The target was a bacterial transcriptional regulator of the Lrp/AsnC family. Its binding site consisted of a beta strand and a neighboring helix, which together offered backbone hydrogen bonds, a hydrophobic patch and several lysines.

Target sequence: MAKLDKIDLKIVDFLMKDGRTQASEIARALGISERTVRYRINNLLKSGVIRVQAFVNPAAVGFPVFADVFVEIEPHEIQEVAQKIAKFDLVAYASCTMGETDMSLQVVARDNTELFNFVTKVLSKVPGVKKTTTFIIPMILKDINEWRIPSSVLENNDSQTKGKVPGEETQEDEE

The starting design was a 73-residue minibinder: DSDNEIKINVSRVEIDGEVYAAVRVEIIDPDGDVIHTYYFLVYLKDDRARFSVYNDDRVSVYIIVDGKVRRIA

The two are predicted to dock like this:
């Protein structure tokens, strides 16, 4: 489990606003050395706590329609069918679920016509797909990429050892 | 090409001062099984709205007038 401190959380906040923020800018804002910031960022990347990449807004590129689509799949075919469905271009997110449905999808489309054609002519034609249920989403309030590390992580990782570098001003400030 | 039945239920909902029809569409195959269900909102202007339902290669067009749904195409 990655151990994070208050400095790590602040650095992550900068990078979540703009993944291109330079270490020198972060160092200036936090009052710590640039070397400390680079060290912390490298550790965050190496440990897999963060990943820096571009995200596309589908609405901005002509895909403003969003839908949740739930799929029931024939027993004994679920894993193979689910992997095929997850590869469709209009599927922006896919997961296997437990319960009455077997997959939960988020689908993007140019308009309702494309969405309905995808459901009826692509998705439902995959061998093993039994039923679909589609919720057209008028508004997304928050997506997974907006999730913030809760400060309660500091309570579980109350350690002074993380991120110390000899000769650095890596204060544990003040917790 | 489709022998599927289309069943539509509408109800009136208000969200942030705007009035919508909450639409539930069920596509029912000849064996009586529901194979597709759609839920969506349609904005009501003067208590009226229009929407389309896709059923395989066919498109049906409906209107909502005074809380009632009618097929027009």
């Amino acid at each position: 489990m990655a151990k994070l401190d208050k400095i790590d959380l602040k650095i992550v906040d900068f990078l979540m606003k703009d993944g291109r923020t330079q270490a020198s800018e972060i160092a200036r804002a936090l009052g710590i050395s640039e070397r400390t910031v680079r060290y912390r960022i490298n550790n965050l990347l190496k440990s897999g706590v963060i990943r820096v990449q571009a995200f596309v807004n589908p609405a901005a590129v002509g895909f403003p329609v969003f839908a949740d689509v739930f799929v029931e799949i024939e027993p004994h075919e679920i894993q193979e069918v689910a992997q095929k469905i997850a590869k469709f271009d209009l599927v922006a997110y896919a997961s296997c679920t437990m319960g009455e449905t077997d997959m939960s999808l988020q689908v993007v489309a140019r308009d309702n016509t494309e969405l309905f054609n995808f459901v009826t002519k692509v998705l439902s034609k995959v061998p093993g797909v039994k039923k679909t249920t589609t919720f057209i989403i008028p508004m997304i309030l928050k997506d997974i990429n907006e999730w913030r590390i809760p400060s309660s992580v500091l309570e579980n990782n109350d350690s002074q050892t993380k991120g110390k570098v000899p000769g650095e001003e890596t204060q544990e400030d003040e917790e | 090409d489709s022998d599927n039945e289309i069943k539509i239920n509408v109800s009136r909902v208000e969200i942030d001062g705007e009035v919508y029809a909450a639409v539930r569409v069920e596509i029912i195959d000849p064996d009586g099984d529901v194979i597709h269900t759609y839920y969506f909102l349609v904005y009501l202007k003067d208590d009226r709205a229009r929407f389309s339902v896709y059923n395989d290669d066919r498109v049906s067009v409906y209107i909502i007038v005074d809380g009632k749904v009618r097929r027009i195409a």

All structures and binding outcomes described here were computed, not measured.

In the starting model, the binder's third strand paired with the target's strand through the backbones of Ile35, Thr37 and Tyr39. Binder Tyr38 and Tyr54 reached toward Phe116 on the target helix, and binder Asp57 formed a salt bridge with target Lys121. Throughout, residues numbered above 100 belong to the target and the rest to the binder. Each step was made on the baseline, the best design up to that point.

## Step 1: Positions 34, 38 and 40

As a variant of the starting design, Val34→Ile + Tyr38→Val + Phe40→Ile was predicted to be a far weaker binder. Tyr38 had rested against target Phe116, Val119 and Thr134, and Phe40 against Ile136. The variant could not be placed reliably on the target, perhaps because the smaller branched side chains left hydrophobic surface uncovered.

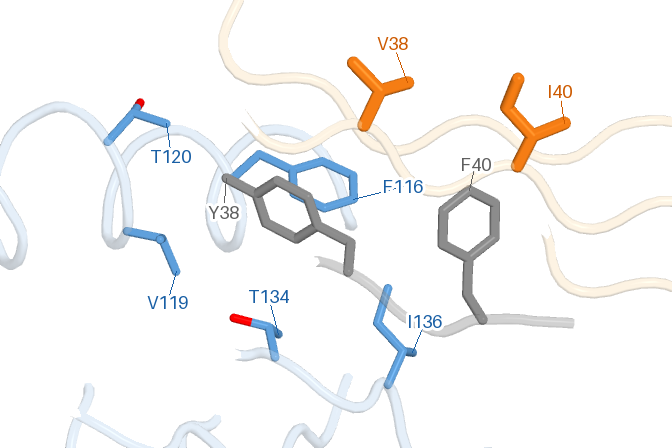
Tyr38→Val + Phe40→Ile overlaid on the earlier design's pose, with old side chains in gray, new ones in orange and target residues, including Phe116, Val119 and Ile136, in blue. These views use one predicted model apiece and draw its polar contacts as dashes; the text goes by what most predictions agree on, which may be fewer bonds.

## Step 2: Positions 35, 39 and 40

The computed outcome of Ile35→Leu + Tyr39→Lys + Phe40→Met was a large loss of binding. Tyr39 had covered target Thr133 and Phe135, while Phe40 lay against Ile136. Flexible chains may have been poor replacements for these rings, but no dependable bound structure emerged to show how.

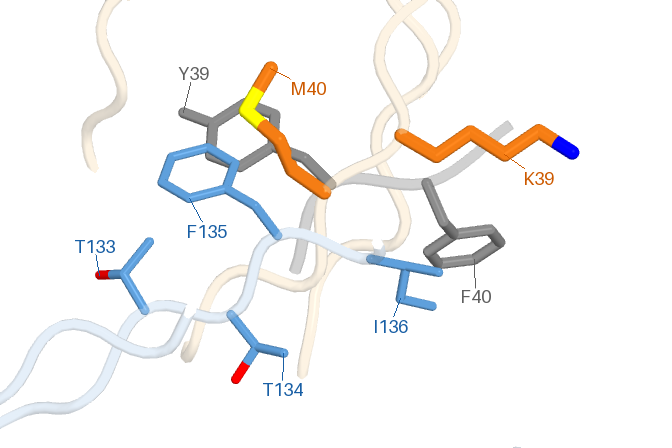
Tyr39→Lys + Phe40→Met beside target residues Thr133 through Ile136.

## Step 3: Positions 37 and 38

Relative to the baseline, Thr37→His + Tyr38→Leu was expected to bind worse. Thr37 had sat mid-strand, its backbone bonded to target Thr132 and Thr134. Threonine suits beta strands, and leucine lacks the broad face of a ring, so either substitution could have hurt. The variant's position on the target remained uncertain.

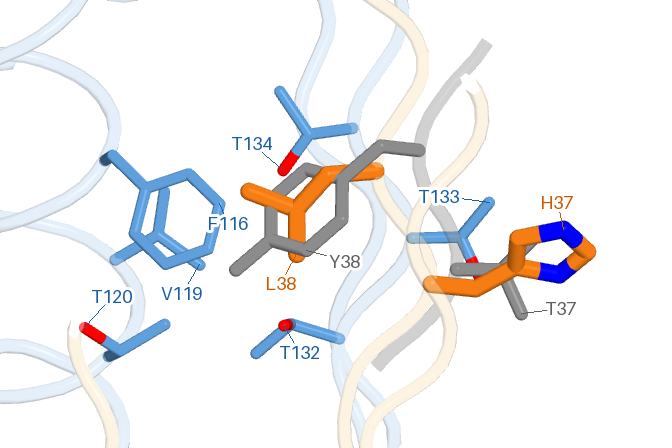
Thr37→His + Tyr38→Leu near target Phe116, Val119 and Thr132 through Thr134.

## Step 4: Positions 39 and 57

Within the binding region, Tyr39→Ala + Asp57→Gly strongly disfavored predicted binding. Alanine removed the ring that had met target Thr133 and Phe135, and glycine removed the charge paired with Lys121. No convincing complex was modelled, and the two effects could not be separated.

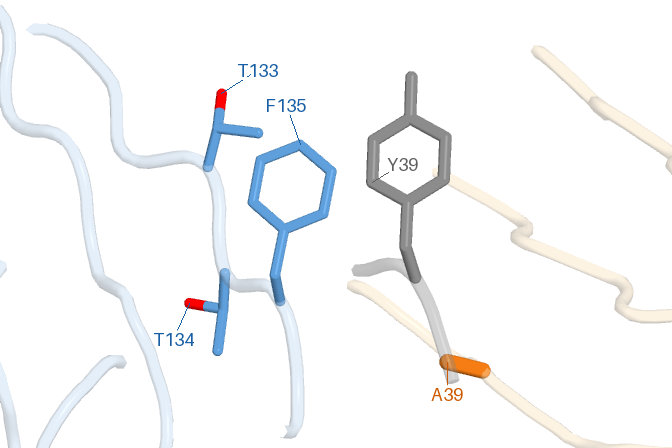
Tyr39→Ala superimposed on the earlier design's pose, with target Thr133, Thr134 and Phe135.

## Step 5: Positions 7, 38 and 58

All told, the Lys7→Val + Tyr38→Phe + Arg58→Asp variant was predicted to bind far more strongly. Phe38 kept the contacts with target Phe116, Val119 and Thr134 and added Thr120. Nearby, binder His36 now settled against Val119 and Thr120 and hydrogen-bonded to Ser124.

Burying a hydroxyl without a partner is costly, so removing it may have let the strand sit more snugly against the helix. Positions 7 and 58 made no lasting target contact before or after, but shedding positive charge could also have helped near a lysine-rich site. All three substitutions entered the baseline.

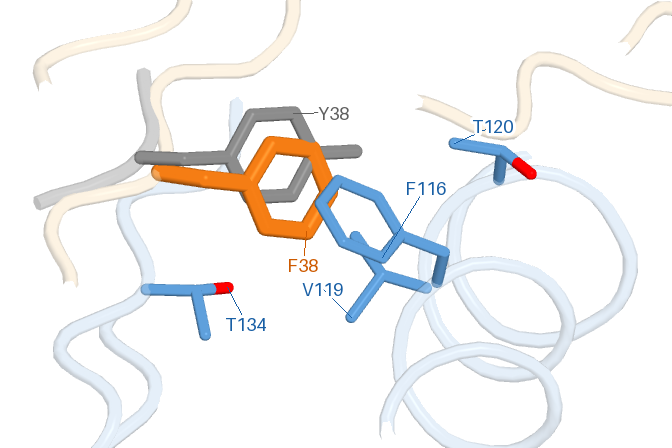
Tyr38→Phe among target Phe116, Val119, Thr120 and Thr134.

## Step 6: Positions 34 and 63

With Val34→Thr + Ile63→Glu, modelled engagement of the target persisted essentially unchanged. Val34 had only grazed target Lys131, whereas threonine leaned against it, and position 63 stayed out of the interface. Both positions seemed to tolerate these polar side chains, but neither substitution was kept.

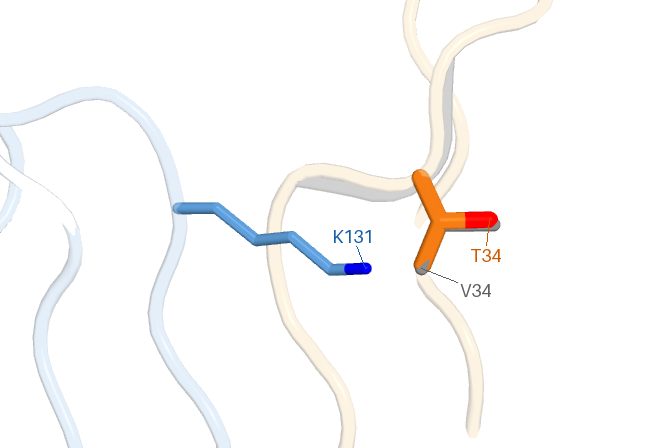
Val34→Thr next to target Lys131.

## Step 7: Positions 34 and 40

Val34→Trp + Phe40→Ile turned the baseline into a much weaker predicted binder. Trp34 lay against target Lys130 instead of brushing Lys131, and Ile40 still reached Ile136. Elsewhere, Phe38 lost Thr120, and a baseline salt bridge between binder Asp56 and target Lys125 disappeared. The bulky tryptophan or the smaller isoleucine may have shifted the binder against the helix.

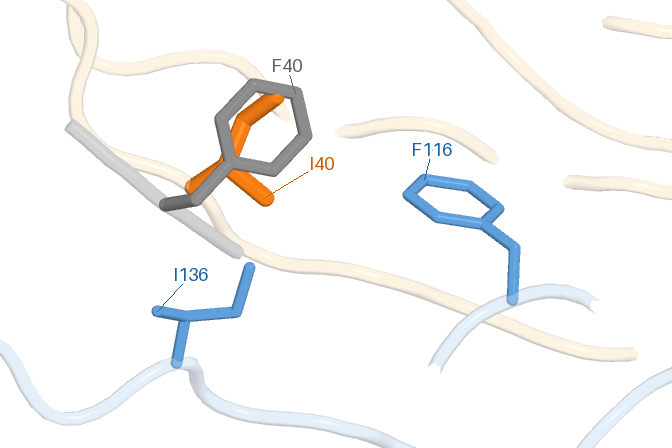
Phe40→Ile with target Phe116 and Ile136.

## Step 8: Positions 39 and 40

For Tyr39→Lys + Phe40→Met, the predicted result was a steep loss of binding. Lys39 preserved the backbone hydrogen bonds and the contact with target Phe135 but let go of Thr133, while Met40 still touched Ile136. Along the helix, Tyr54 lost its hydrogen bond to Thr113, and Asp56 its links to Thr120 and Lys125. Strand pairing alone was apparently not enough.

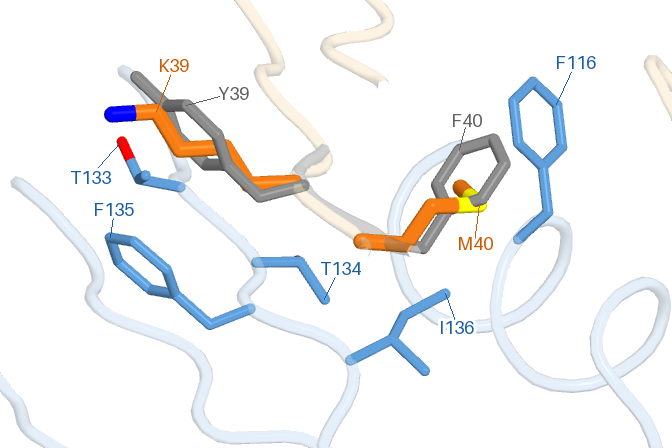
Tyr39→Lys + Phe40→Met with target Phe116, Thr133, Phe135 and Ile136.

## Step 9: Positions 35 and 39

Compared with the baseline, Ile35→Leu + Tyr39→Leu was computed to bind far worse. Leu35 made the same backbone bond to target Thr132 as isoleucine. Leu39 held its backbone bonds and Phe135 but, like lysine, missed Thr133. This suggested that position 39 needed the ring's shape as well as hydrophobicity.

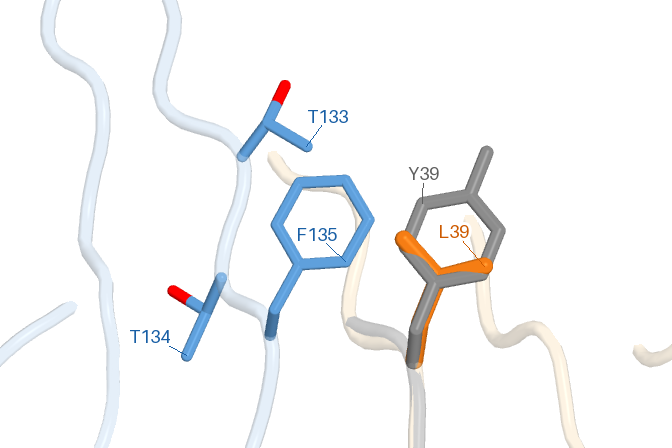
Tyr39→Leu facing target Thr133, Thr134 and Phe135.

## Step 10: Positions 27, 34 and 35

Together, Ile27→Thr + Val34→Met + Ile35→Tyr weighed heavily against modelled binding. Met34 reached target Ser124, Val129 and Lys130, and Tyr35 added a backbone bond to Lys130 and contact with Lys131. However, position 27 lost its light touch on Thr120, His36 its hydrogen bond to Ser124, and Asp56 its salt bridge to Lys125. The extra bulk may have displaced interactions worth more than those it created.

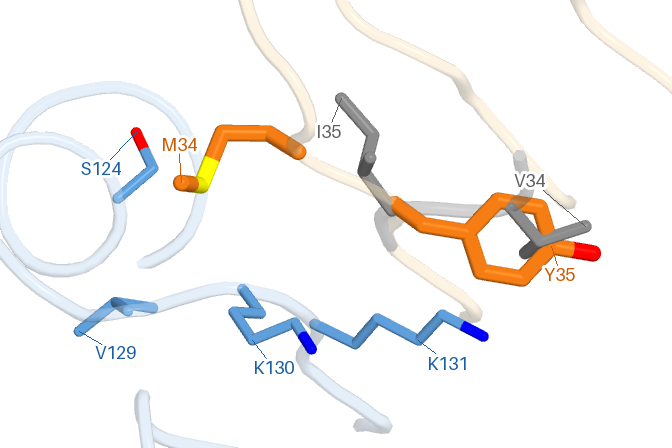
Val34→Met + Ile35→Tyr near target Ser124, Val129, Lys130 and Lys131.

## Step 11: Positions 38 and 54

Overall, the Phe38→Tyr + Tyr54→Phe variant was expected to bind far more weakly. It returned a hydroxyl to the patch around target Phe116 and Val119, and removed the one with which Tyr54 could bond to Thr113. Both were plausible liabilities, though without a trustworthy bound structure or separate variants, neither could be singled out.

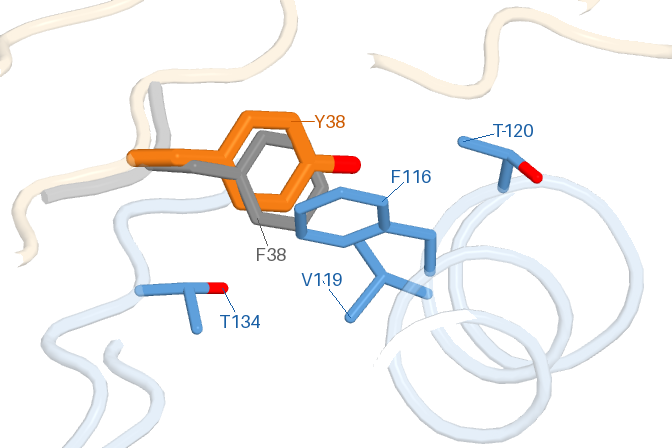
Phe38→Tyr with target Phe116, Val119, Thr120 and Thr134.

## Step 12: Positions 37 and 57

With Thr37→Gln + Asp57→Glu, predicted engagement waned sharply. Gln37 retained the strand pairing, added contact with target Lys131 and hydrogen-bonded to Thr133. Yet Glu57 did not keep aspartate's salt bridge to Lys121, and neighboring Asp56 lost Thr120 and Lys125. Side-chain length may have mattered as well as charge in this loop, although glutamine could have shared the blame.

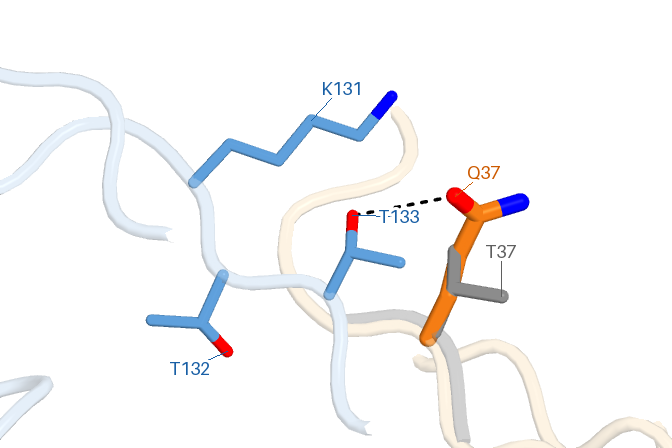
Thr37→Gln alongside target Lys131, Thr132 and Thr133.

## Step 13: Positions 35 and 55

As a variant of the baseline, Ile35→Leu + Asn55→Asp was a stronger predicted binder. Position 35 kept its backbone bond to target Thr132, and position 55 still only skimmed Thr120, so these contacts did not explain the gain. Added negative charge might have suited target Lys121 and Lys125.

Both substitutions were carried forward. Leu35's presence in an improved design also pointed to Tyr39→Leu as the likelier problem in step 9.

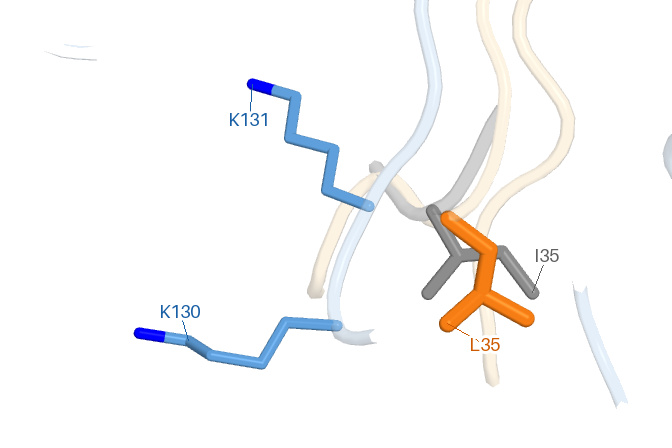
Ile35→Leu beside target Lys130 and Lys131.

## Step 14: Positions 39, 40 and 50

The outcome of Tyr39→Lys + Phe40→Met + Arg50→Lys was a large drop in computed binding. Lys39 again gave up target Thr133 while Met40 stayed on Ile136, and binder Leu41 lost its baseline contact with Pro138. Position 50 had no stable target contact in either form, making the strand substitutions the more probable cause.

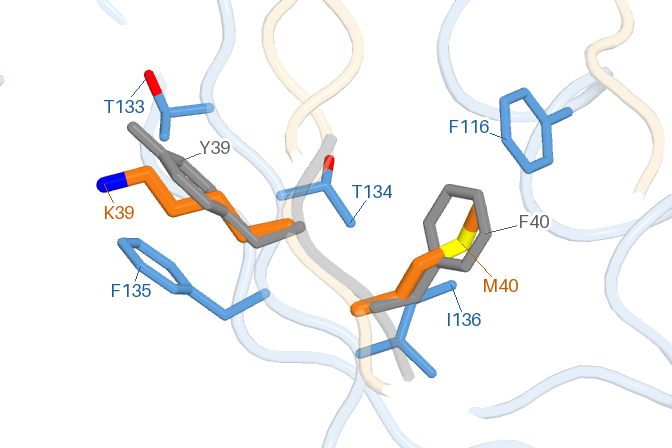
Tyr39→Lys + Phe40→Met near target Phe116 and Thr133 through Ile136.

## Step 15: Positions 11 and 39

Relative to the baseline, Ser11→Lys + Tyr39→Lys was predicted to bind worse. Position 11 remained outside the interface, while position 39 lost target Thr133 and Leu41 lost Pro138. Because Phe40 was intact, these losses did not require the methionine.

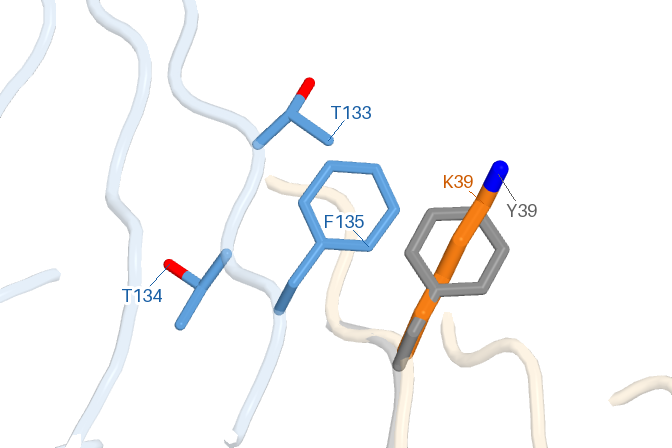
Tyr39→Lys opposite target Thr133, Thr134 and Phe135.

## Step 16: Positions 39 and 50

Tyr39→Lys + Arg50→Lys strongly disfavored modelled binding. Lys50, like arginine, made no persistent target contact. Lys39 kept its backbone bonds and target Phe135, but its Thr133 contact vanished, as did Leu41's with Pro138. The recurring pattern implicated the loss of Tyr39, although that position was never changed alone and the contacts did not explain why this drop exceeded the previous one.

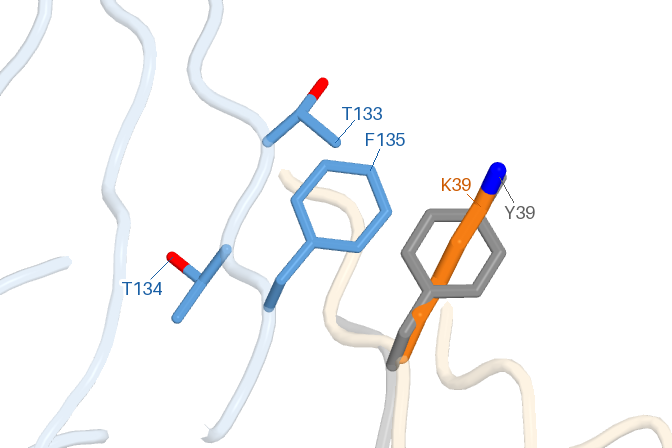
Tyr39→Lys with target residues Thr133 through Phe135.

## What this target wanted

The best design came from step 13 and carried Lys7→Val + Ile35→Leu + Tyr38→Phe + Asn55→Asp + Arg58→Asp. It was predicted to bind far better than the starting design, with a confidently modelled interface.

Final sequence: DSDNEIVINVSRVEIDGEVYAAVRVEIIDPDGDVLHTFYFLVYLKDDRARFSVYDDDDVSVYIIVDGKVRRIA

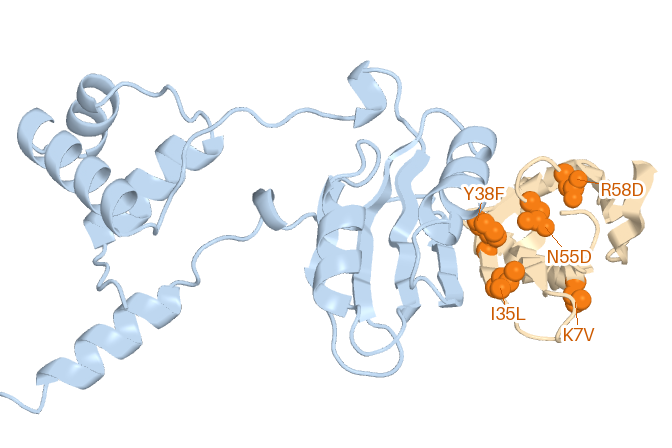
The whole final complex, with the target in pale blue, the binder in pale orange and side chains that differ from the start as orange spheres.

The predictions favored a binder strand whose backbone, at positions 35, 37 and 39, paired with target Thr132, Thr134 and Ile136. On that strand they favored threonine at 37 and a run of aromatic rings: Phe38 against target Phe116 and Val119, Tyr39 across Thr133 and Phe135, and Phe40 on Ile136, followed by Leu41 on Pro138.

Along the target helix, the favored design offered polar partners: His36 for Ser124, Tyr54 for Thr113, and short acidic side chains at 56 and 57 for Lys125 and Lys121. Both improvements also made the binder more negative, though no step isolated that effect.

The predictions argued against replacing the rings at 38 to 40 with nonaromatic side chains, crowding positions 34 and 35, or altering Tyr54 or Asp57, with the caution that all these substitutions came in combinations. New contacts did not pay off when existing hydrogen bonds and salt bridges to the helix were lost along the way.